Design review of a minibinder against a Chitinophagaceae beta-helix repeat protein

The target is a right-handed parallel beta-helix repeat-containing protein from Chitinophagaceae, or possibly one domain of it.

Target sequence: MVWGYKPVFTVDSSILKISATSPQAVQNPGKIYVKGNLIFQNDLGSGIHVIDNTVPSAAANIGFIKILGNSEISIKGNTLYANSFTDLVVVDIADWQNVKELKRIKGAFNQGAQAGGYPVYNYIPVPERGVYYECAGYNLTHVLTGWVKDSVLNNNCFYP

Starting binder sequence: REINFSFDDDDYEVVALYPNSLYGDSLVLVLIDKEDGEPKAISFDSNGDVVFSSSDDFEVEKDDDGLIEVRKRRR

A model of the two together, with the target as the first chain:
């Protein structure tokens, strides 16, 4: 047994709801998109920070769009195209404080999938590198919410 | 990783092309259908074969050079 991480799952699918929230601290920064005076910055597995860049020397993190399991984003006009785990979500961001899910195309990112054994850290990263984590496959009935530090077997999966 | 696509600009507007490295070398192409304004998705495996489609309107051909052509089915 070694210190590592275990995945946390829930059956409560309401956490997949896309909504705007108060600003959040950046954890796993990803790609950025510039739209007018705003910068949209992906936070891997969690969603998108909204940054007011009207005055670049005074840029401010002003909000957050929650999209659990998100790693890919694209913005065209006032429409956000993103994944939430294996689903494609299409979100109206014209009023980013009141985002609206326009469409969800289930399973768009579930190609080439094999039964069981998928590494779940591709959806929500393990919190640190160079550690063991409990192997977990993608589960259609449970939603990965994150990771908790715990003792794991030393023959488990390794996050490099 | 390089995959080459063509599409009919009269029928579709490309809004995104995403890698799906979770499941190998597949790709997710997101399009707006210009006729109805609806977002649609189509996905390809590493051989260029369709593995997901959100619409039955897609016509997909792979030419001799491995270029994947995506068109809208005509009446």
């Amino acid at each position: 047994m070694v210190w590592g991480y275990k995945p946390v799952f829930t059956v409560d699918s309401s956490i997949l709801k896309i909504s705007a929230t108060s600003p959040q601290a950046v954890q796993n920064p990803g790609k950025i998109y510039v739209k007018g005076n705003l910068i949209f910055q992906n936070d891997l597995g969690s969603g998108i920070h909204v940054i007011d860049n009207t005055v670049p020397s005074a840029a401010a993190n002003i909000g957050f769009i929650k999209i659990l399991g998100n790693s890919e984003i694209s913005i065209k006009g006032n429409t956000l195209y993103a994944n939430s785990f294996t689903d494609l979500v299409v979100v109206d961001i014209a009023d980013w404080q009141n985002v609206k899910e326009l469409k969800r195309i289930k399973g768009a990112f579930n190609q080439g999938a094999q039964a069981g054994g998928y590494p779940v850290y591709n959806y929500i990263p393990v919190p640190e590198r160079g550690v063991y984590y409990e192997c977990a496959g993608y589960n259609l009935t449970h939603v990965l919410t994150g990771w908790v530090k715990d003792s794991v077997l030393n023959n488990n999966c390794f996050y490099p | 990783r390089e995959i080459n696509f063509s599409f009919d600009d009269d029928d579709y507007e490309v809004v995104a092309l995403y890698p799906n490295s979770l499941y190998g070398d597949s790709l997710v192409l997101v399009l707006i259908d210009k006729e109805d304004g609806e977002p649609k998705a189509i996905s390809f495996d590493s051989n260029g074969d369709v593995v997901f489609s959100s619409s039955d309107d897609f016509e997909v051909e792979k030419d001799d050079d491995g270029l994947i052509e995506v068109r809208k089915r005509r009446r």

The structures and binding effects described here are model predictions, so experiments might show something different.

The first design makes the mutation A41G in binder strand 4, where the alanine rests against target I105. It is predicted to bind worse than the starting binder, which remains the current lead. Glycine hardly reaches I105, and binder P19 and L22 lose contact with target E72 and Y123, respectively. The methyl group probably fills a small hydrophobic space, and glycine may also loosen the strand.

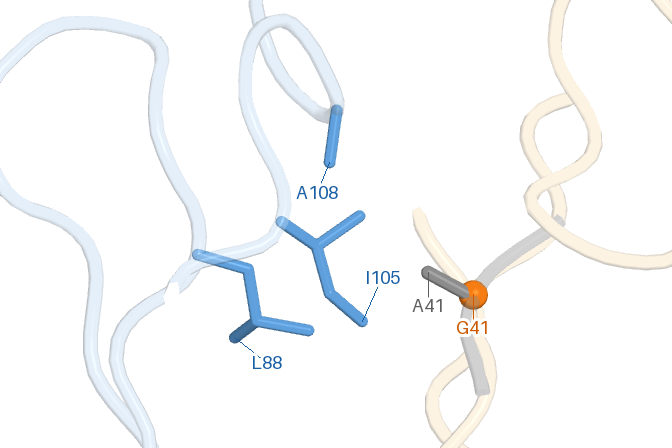
A41G beside target L88, I105 and A108, with the old side chain in gray, the new one in orange and target residues in blue. In every panel, a dashed line is a polar contact in that particular model; the description keeps to bonds found in a majority of the models.

Y23W+F52V changes two binder aromatics: Y23, in a loop against target Q111, A113 and Y118, and F52, in strand 5 over target I105, G107 and A108. The pair is predicted to destabilize the complex and is dropped. W23 retains only Q111, V52 just grazes target G107, A108 and N110, and binder S43 loses its hydrogen bond to the A108 backbone. Valine is plausibly too short to replace the ring, but either mutation could be responsible.

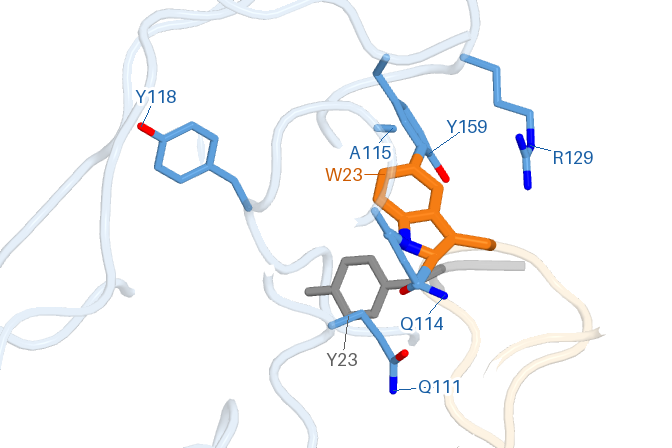
Y23W near target Q111, Q114 and Y118, with the old binder superimposed on the new pose.

L22M replaces a binder loop leucine that touches target N122 and Y123. Predicted binding is about the same, and the current lead stands. Methionine keeps the contact with N122 and gives up Y123, which suggests that the latter contributes little.

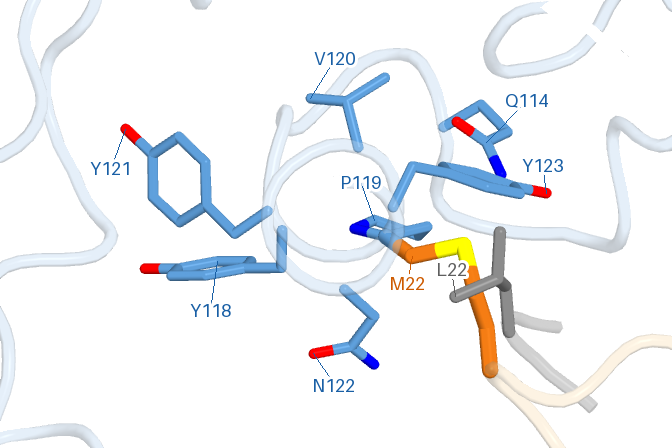
L22M among target Y118, Y121, N122 and Y123.

In binder strand 3, V28I adds one carbon to a side chain lying against target A108 and F109. This design is predicted to bind worse. Isoleucine contacts target F109 and Q111 but no longer A108, while binder A41 comes away from target I105. The extra bulk may prop apart two closely fitted surfaces, and valine stays.

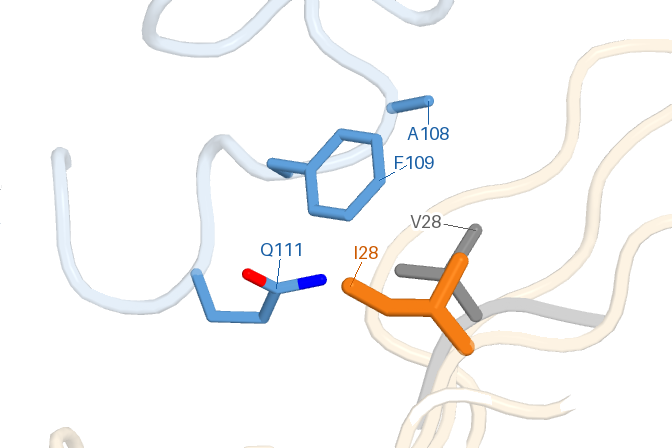
V28I next to target A108, F109 and Q111.

D25P changes a binder loop aspartate that has no consistent contact with the target. The mutation is predicted to stabilize the complex, and this design becomes the current lead. Proline lies against target F109, N110 and Q111, and the binder shifts its pose, giving up some contacts, including the hydrogen bond from binder Y18 to the backbone of target S74. A nonpolar ring likely suits the neighborhood of F109 better than a carboxylate does, and it may also stiffen the loop.

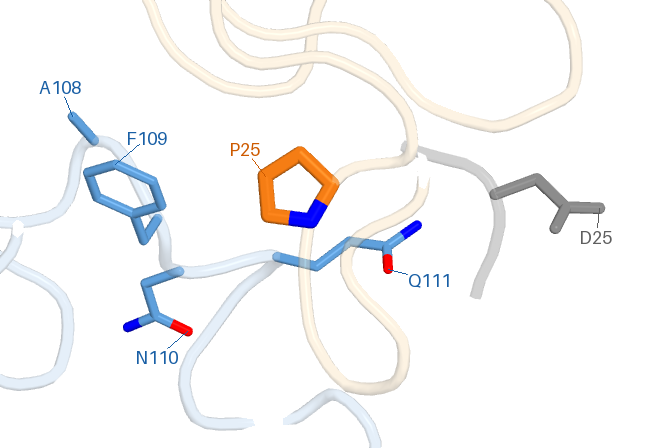
D25P with target F109, N110 and Q111, the old binder overlaid on the new pose.

F52W enlarges the strand 5 ring, which in the current lead covers target I105, K106, G107 and A108. The design is predicted to bind far worse and is discarded. Tryptophan still reaches all of these but K106, yet elsewhere binder A41 loses target I105, binder V15 loses target K76, and binder P25 loses target N110. Such scattered losses suggest that the larger indole disturbs how the whole binder sits.

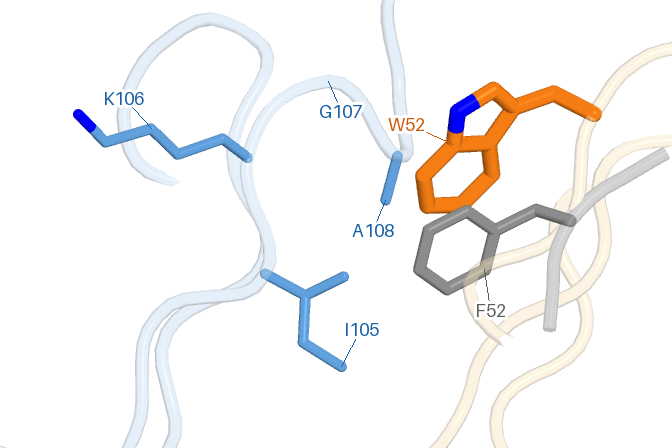
F52W over target I105, K106, G107 and A108.

D45T+F52Y alters a binder loop aspartate that only brushes target Q111, and adds a hydroxyl to the ring covering target I105 through A108. Together they are predicted to destabilize the complex, so neither is kept. T45 has no lasting target contact. Y52 trades packing against K106 for a hydrogen bond to its backbone. That bond may not repay the cost of taking the hydroxyl out of water, though the loop mutation could also be at fault.

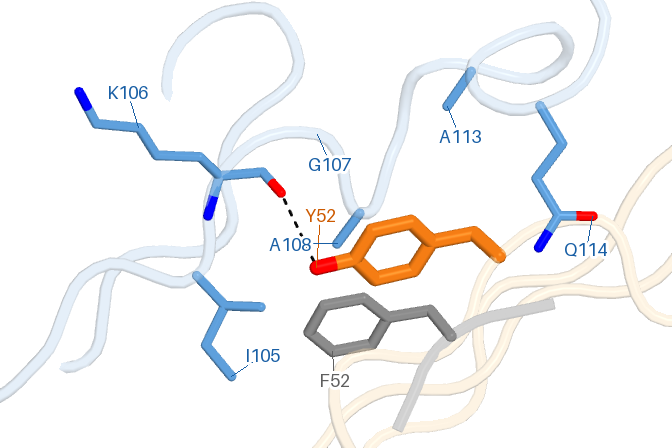
F52Y alongside target I105, K106, G107 and A108.

V30M lengthens a strand 3 side chain that sits on target Y81 and L88. The result is predicted to bind worse, and valine is retained. Methionine keeps both partners and also reaches target I105, but binder S54 loses I105 and binder P25 loses target N110. A compact, beta-branched residue probably supports the strand and fits this hydrophobic patch better than a long, flexible one.

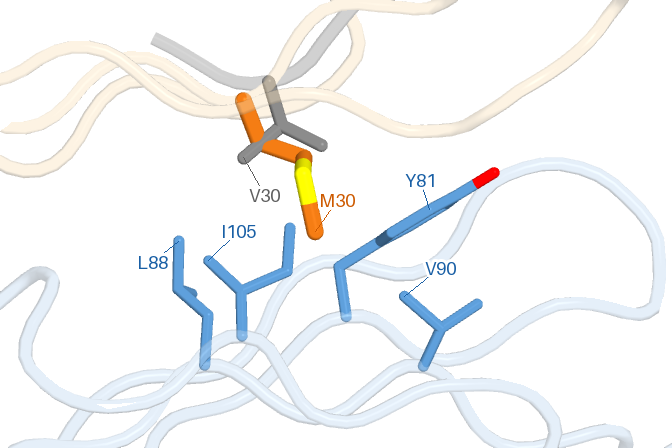
V30M facing target Y81, L88, V90 and I105.

Y23H puts a smaller, more polar ring in place of the binder tyrosine that now touches target P119, Y121 and N122. The predicted stability of the complex hardly changes, and the current lead keeps tyrosine. Histidine makes only glancing contact with target Q111 and Y121, so close packing at this loop position appears to be dispensable.

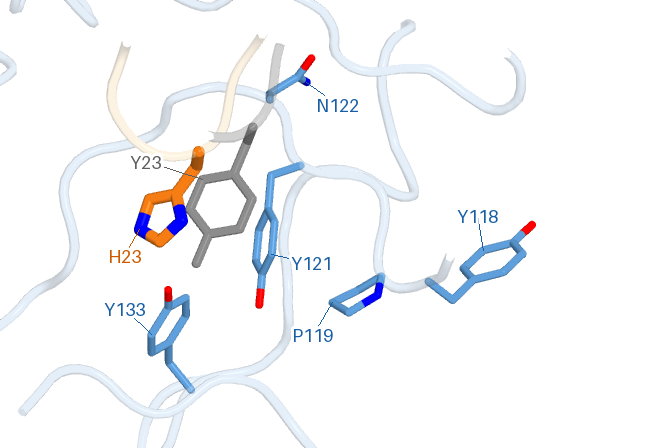
Y23H near target P119, Y121 and N122.

Y18R replaces a binder loop tyrosine that contacts target E72, S74 and F109 and hydrogen bonds to the backbone of target Y81. This design is predicted to bind better and takes over as the current lead, with D25P carried along. Arginine itself only skims target K31 and E72, but binder L17 now settles against target E72, I73 and S74. The gain likely comes from letting leucine occupy the surface that tyrosine vacates, perhaps helped by a positive charge near the acidic E72.

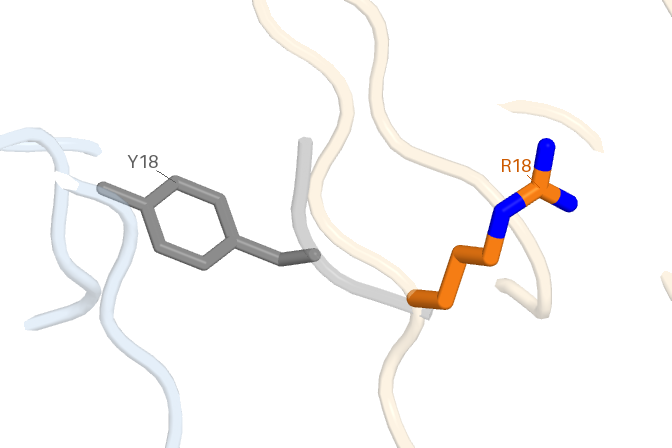
Y18R with the old binder superimposed on the new pose and no target residue near enough to draw.

E38A removes the strand 4 carboxylate that forms a salt bridge with target K103. The design is predicted to bind about as well as the current lead and is not adopted. Alanine makes no persistent target contact. The bridge seems to be worth little, as is common when water competes for both charges.

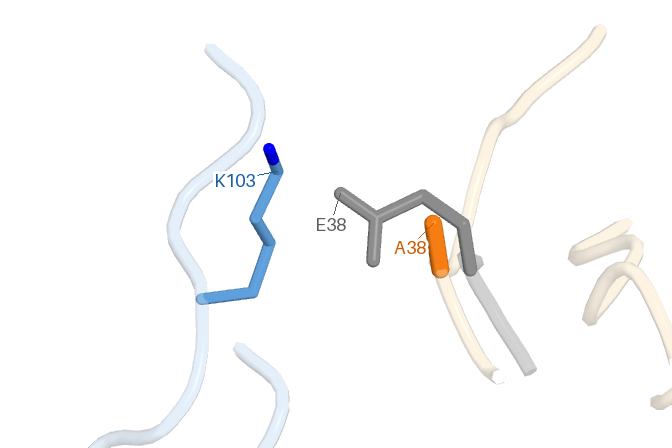
E38A opposite target K103.

L22P+V50Q changes two binder loop residues, of which L22 now touches target P160 and V50 has no regular partner on the target. The combination is predicted to stabilize the complex, and both mutations join the current lead. Neither new residue holds a target contact, although binder Y23 gains one with target P119. The contacts explain little here. Proline may favor a useful loop shape and glutamine may suit a solvent-facing position, but their effects cannot be separated.

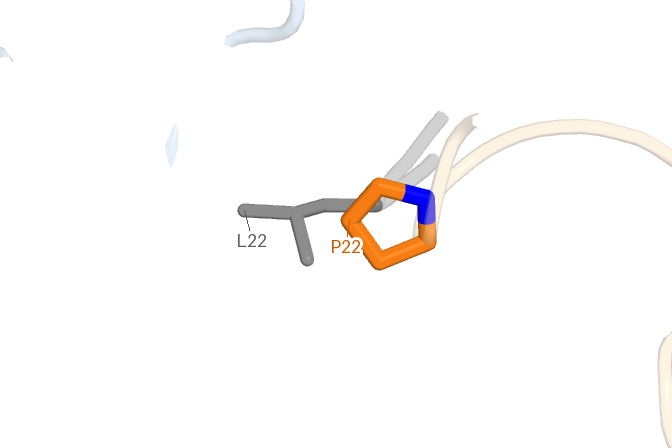
L22P with the old binder overlaid on the new pose and no target residue within drawing range.

E38D shortens the binder side chain paired with target K103 while preserving its charge. Predicted binding is essentially unchanged, so glutamate stays. Aspartate still forms the salt bridge, and binder Y23 picks up target N122. Taken with E38A, this suggests that neither length nor charge matters much at this position.

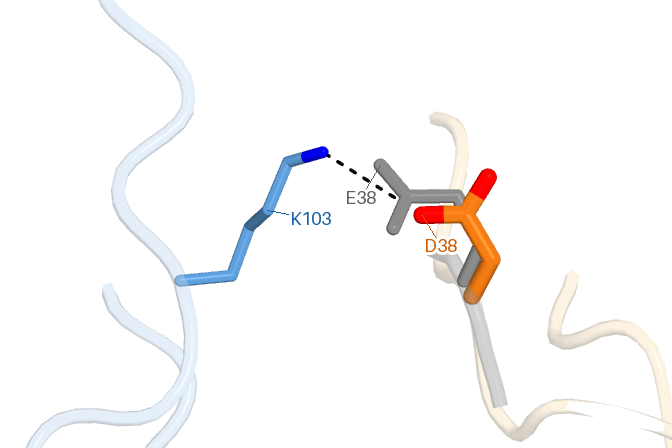
E38D beside target K103.

D10P+I32V mutates a binder loop aspartate with no stable target contact and trims a strand 3 isoleucine that leans on target Y81. The design is predicted to bind far worse and is set aside. P10 does not engage the target, V32 still touches Y81, and binder F52 loses target G107. These small differences do not account for so large a drop. Proline may strain the binder's fold, or valine may cover Y81 less fully.

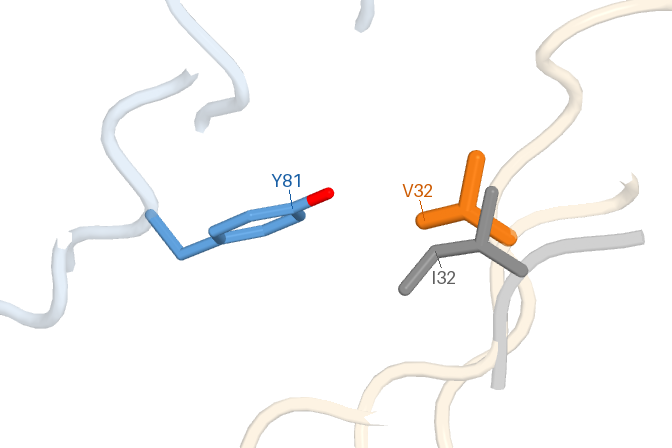
I32V against target Y81.

S21T+D49N makes conservative changes at two binder loop positions, neither in sustained contact with the target. The complex is predicted to be about as stable as before, and the current lead is unchanged. T21 gains a contact with target Y121, while N49 finds no partner. Extra packing on this target loop apparently adds little.

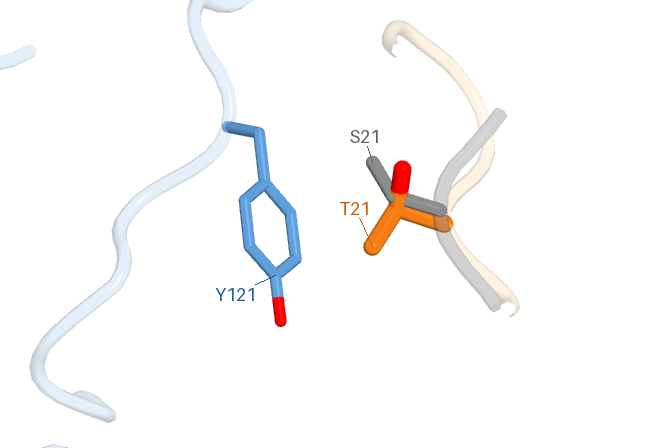
S21T next to target Y121.

N20K+P39I replaces a binder loop asparagine whose backbone hydrogen bonds to target E72, and a strand 4 proline nestled against target V90 and K103. The pair is predicted to destabilize the complex severely and is not carried forward. K20 only brushes target S71 and Y123, I39 retains V90 alone, and binder V14 loses its backbone hydrogen bond to target K76. Losing both hydrogen bonds suggests that the binder backbone is displaced, though the blame cannot be assigned to one mutation.

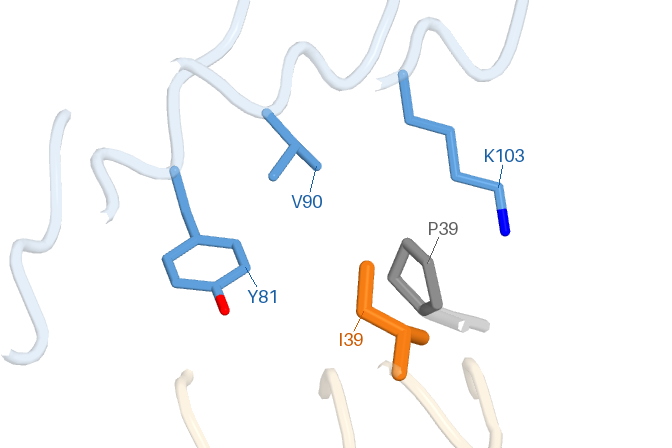
P39I among target Y81, V90 and K103.

V15S puts a small polar residue in binder strand 2, where valine lies against target K76 and Y81. It is predicted to bind worse, and valine remains. Serine keeps Y81 and forms a hydrogen bond with target S74, but packing against K76 disappears, and binder Y23 loses target P119. The new bond probably cannot make up for valine's nonpolar cover over the tyrosine ring and the lysine's hydrocarbon stem.

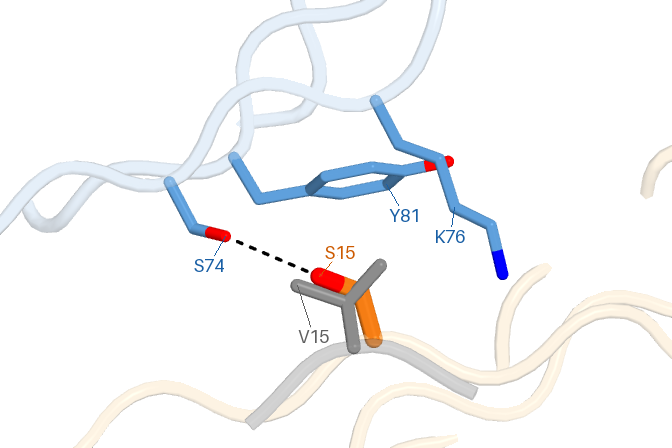
V15S with target S74, K76 and Y81.

The best design overall is Y18R+L22P+D25P+V50Q, which is predicted to bind far better than the starting binder and has a confidently modelled interface.

Final binder sequence: REINFSFDDDDYEVVALRPNSPYGPSLVLVLIDKEDGEPKAISFDSNGDQVFSSSDDFEVEKDDDGLIEVRKRRR

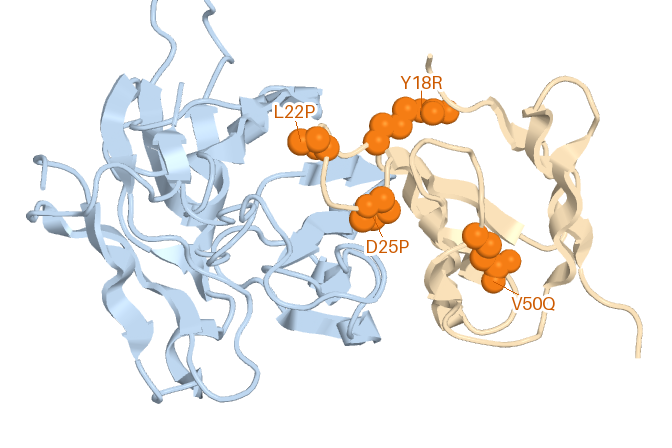
The whole final complex, with the target in pale blue, the binder in pale orange and side chains that differ from the start as orange spheres.

The predictions favor a binder that lays closely fitted nonpolar side chains across the target's strands. Binder V15, V30 and I32 gather around target Y81, with V30 also on target L88, while binder P39 meets target V90 and K103, binder A41 meets target I105, and binder V28 meets target F109. Valine is preferred at binder positions 15, 28 and 30, and alanine at 41. Phenylalanine at 52, covering target I105 through A108, is clearly favored over tryptophan. The evidence against F52V, F52Y, I32V and P39I comes only from paired mutations, but keeping the original residues is the safer choice.

The predicted gains all come from mutations in the binder's loops: proline at 25 against target F109, arginine at 18 with binder L17 settling onto target E72 through S74, and L22P+V50Q as a pair. Little seems to depend on the salt bridge from binder position 38 to target K103, or on exactly how binder positions 21 to 23 touch the loop around target Y121. On the binder's strands, the predictions argue against enlarging the nonpolar side chains, cutting one back to glycine, or trading hydrophobic packing for a single hydrogen bond.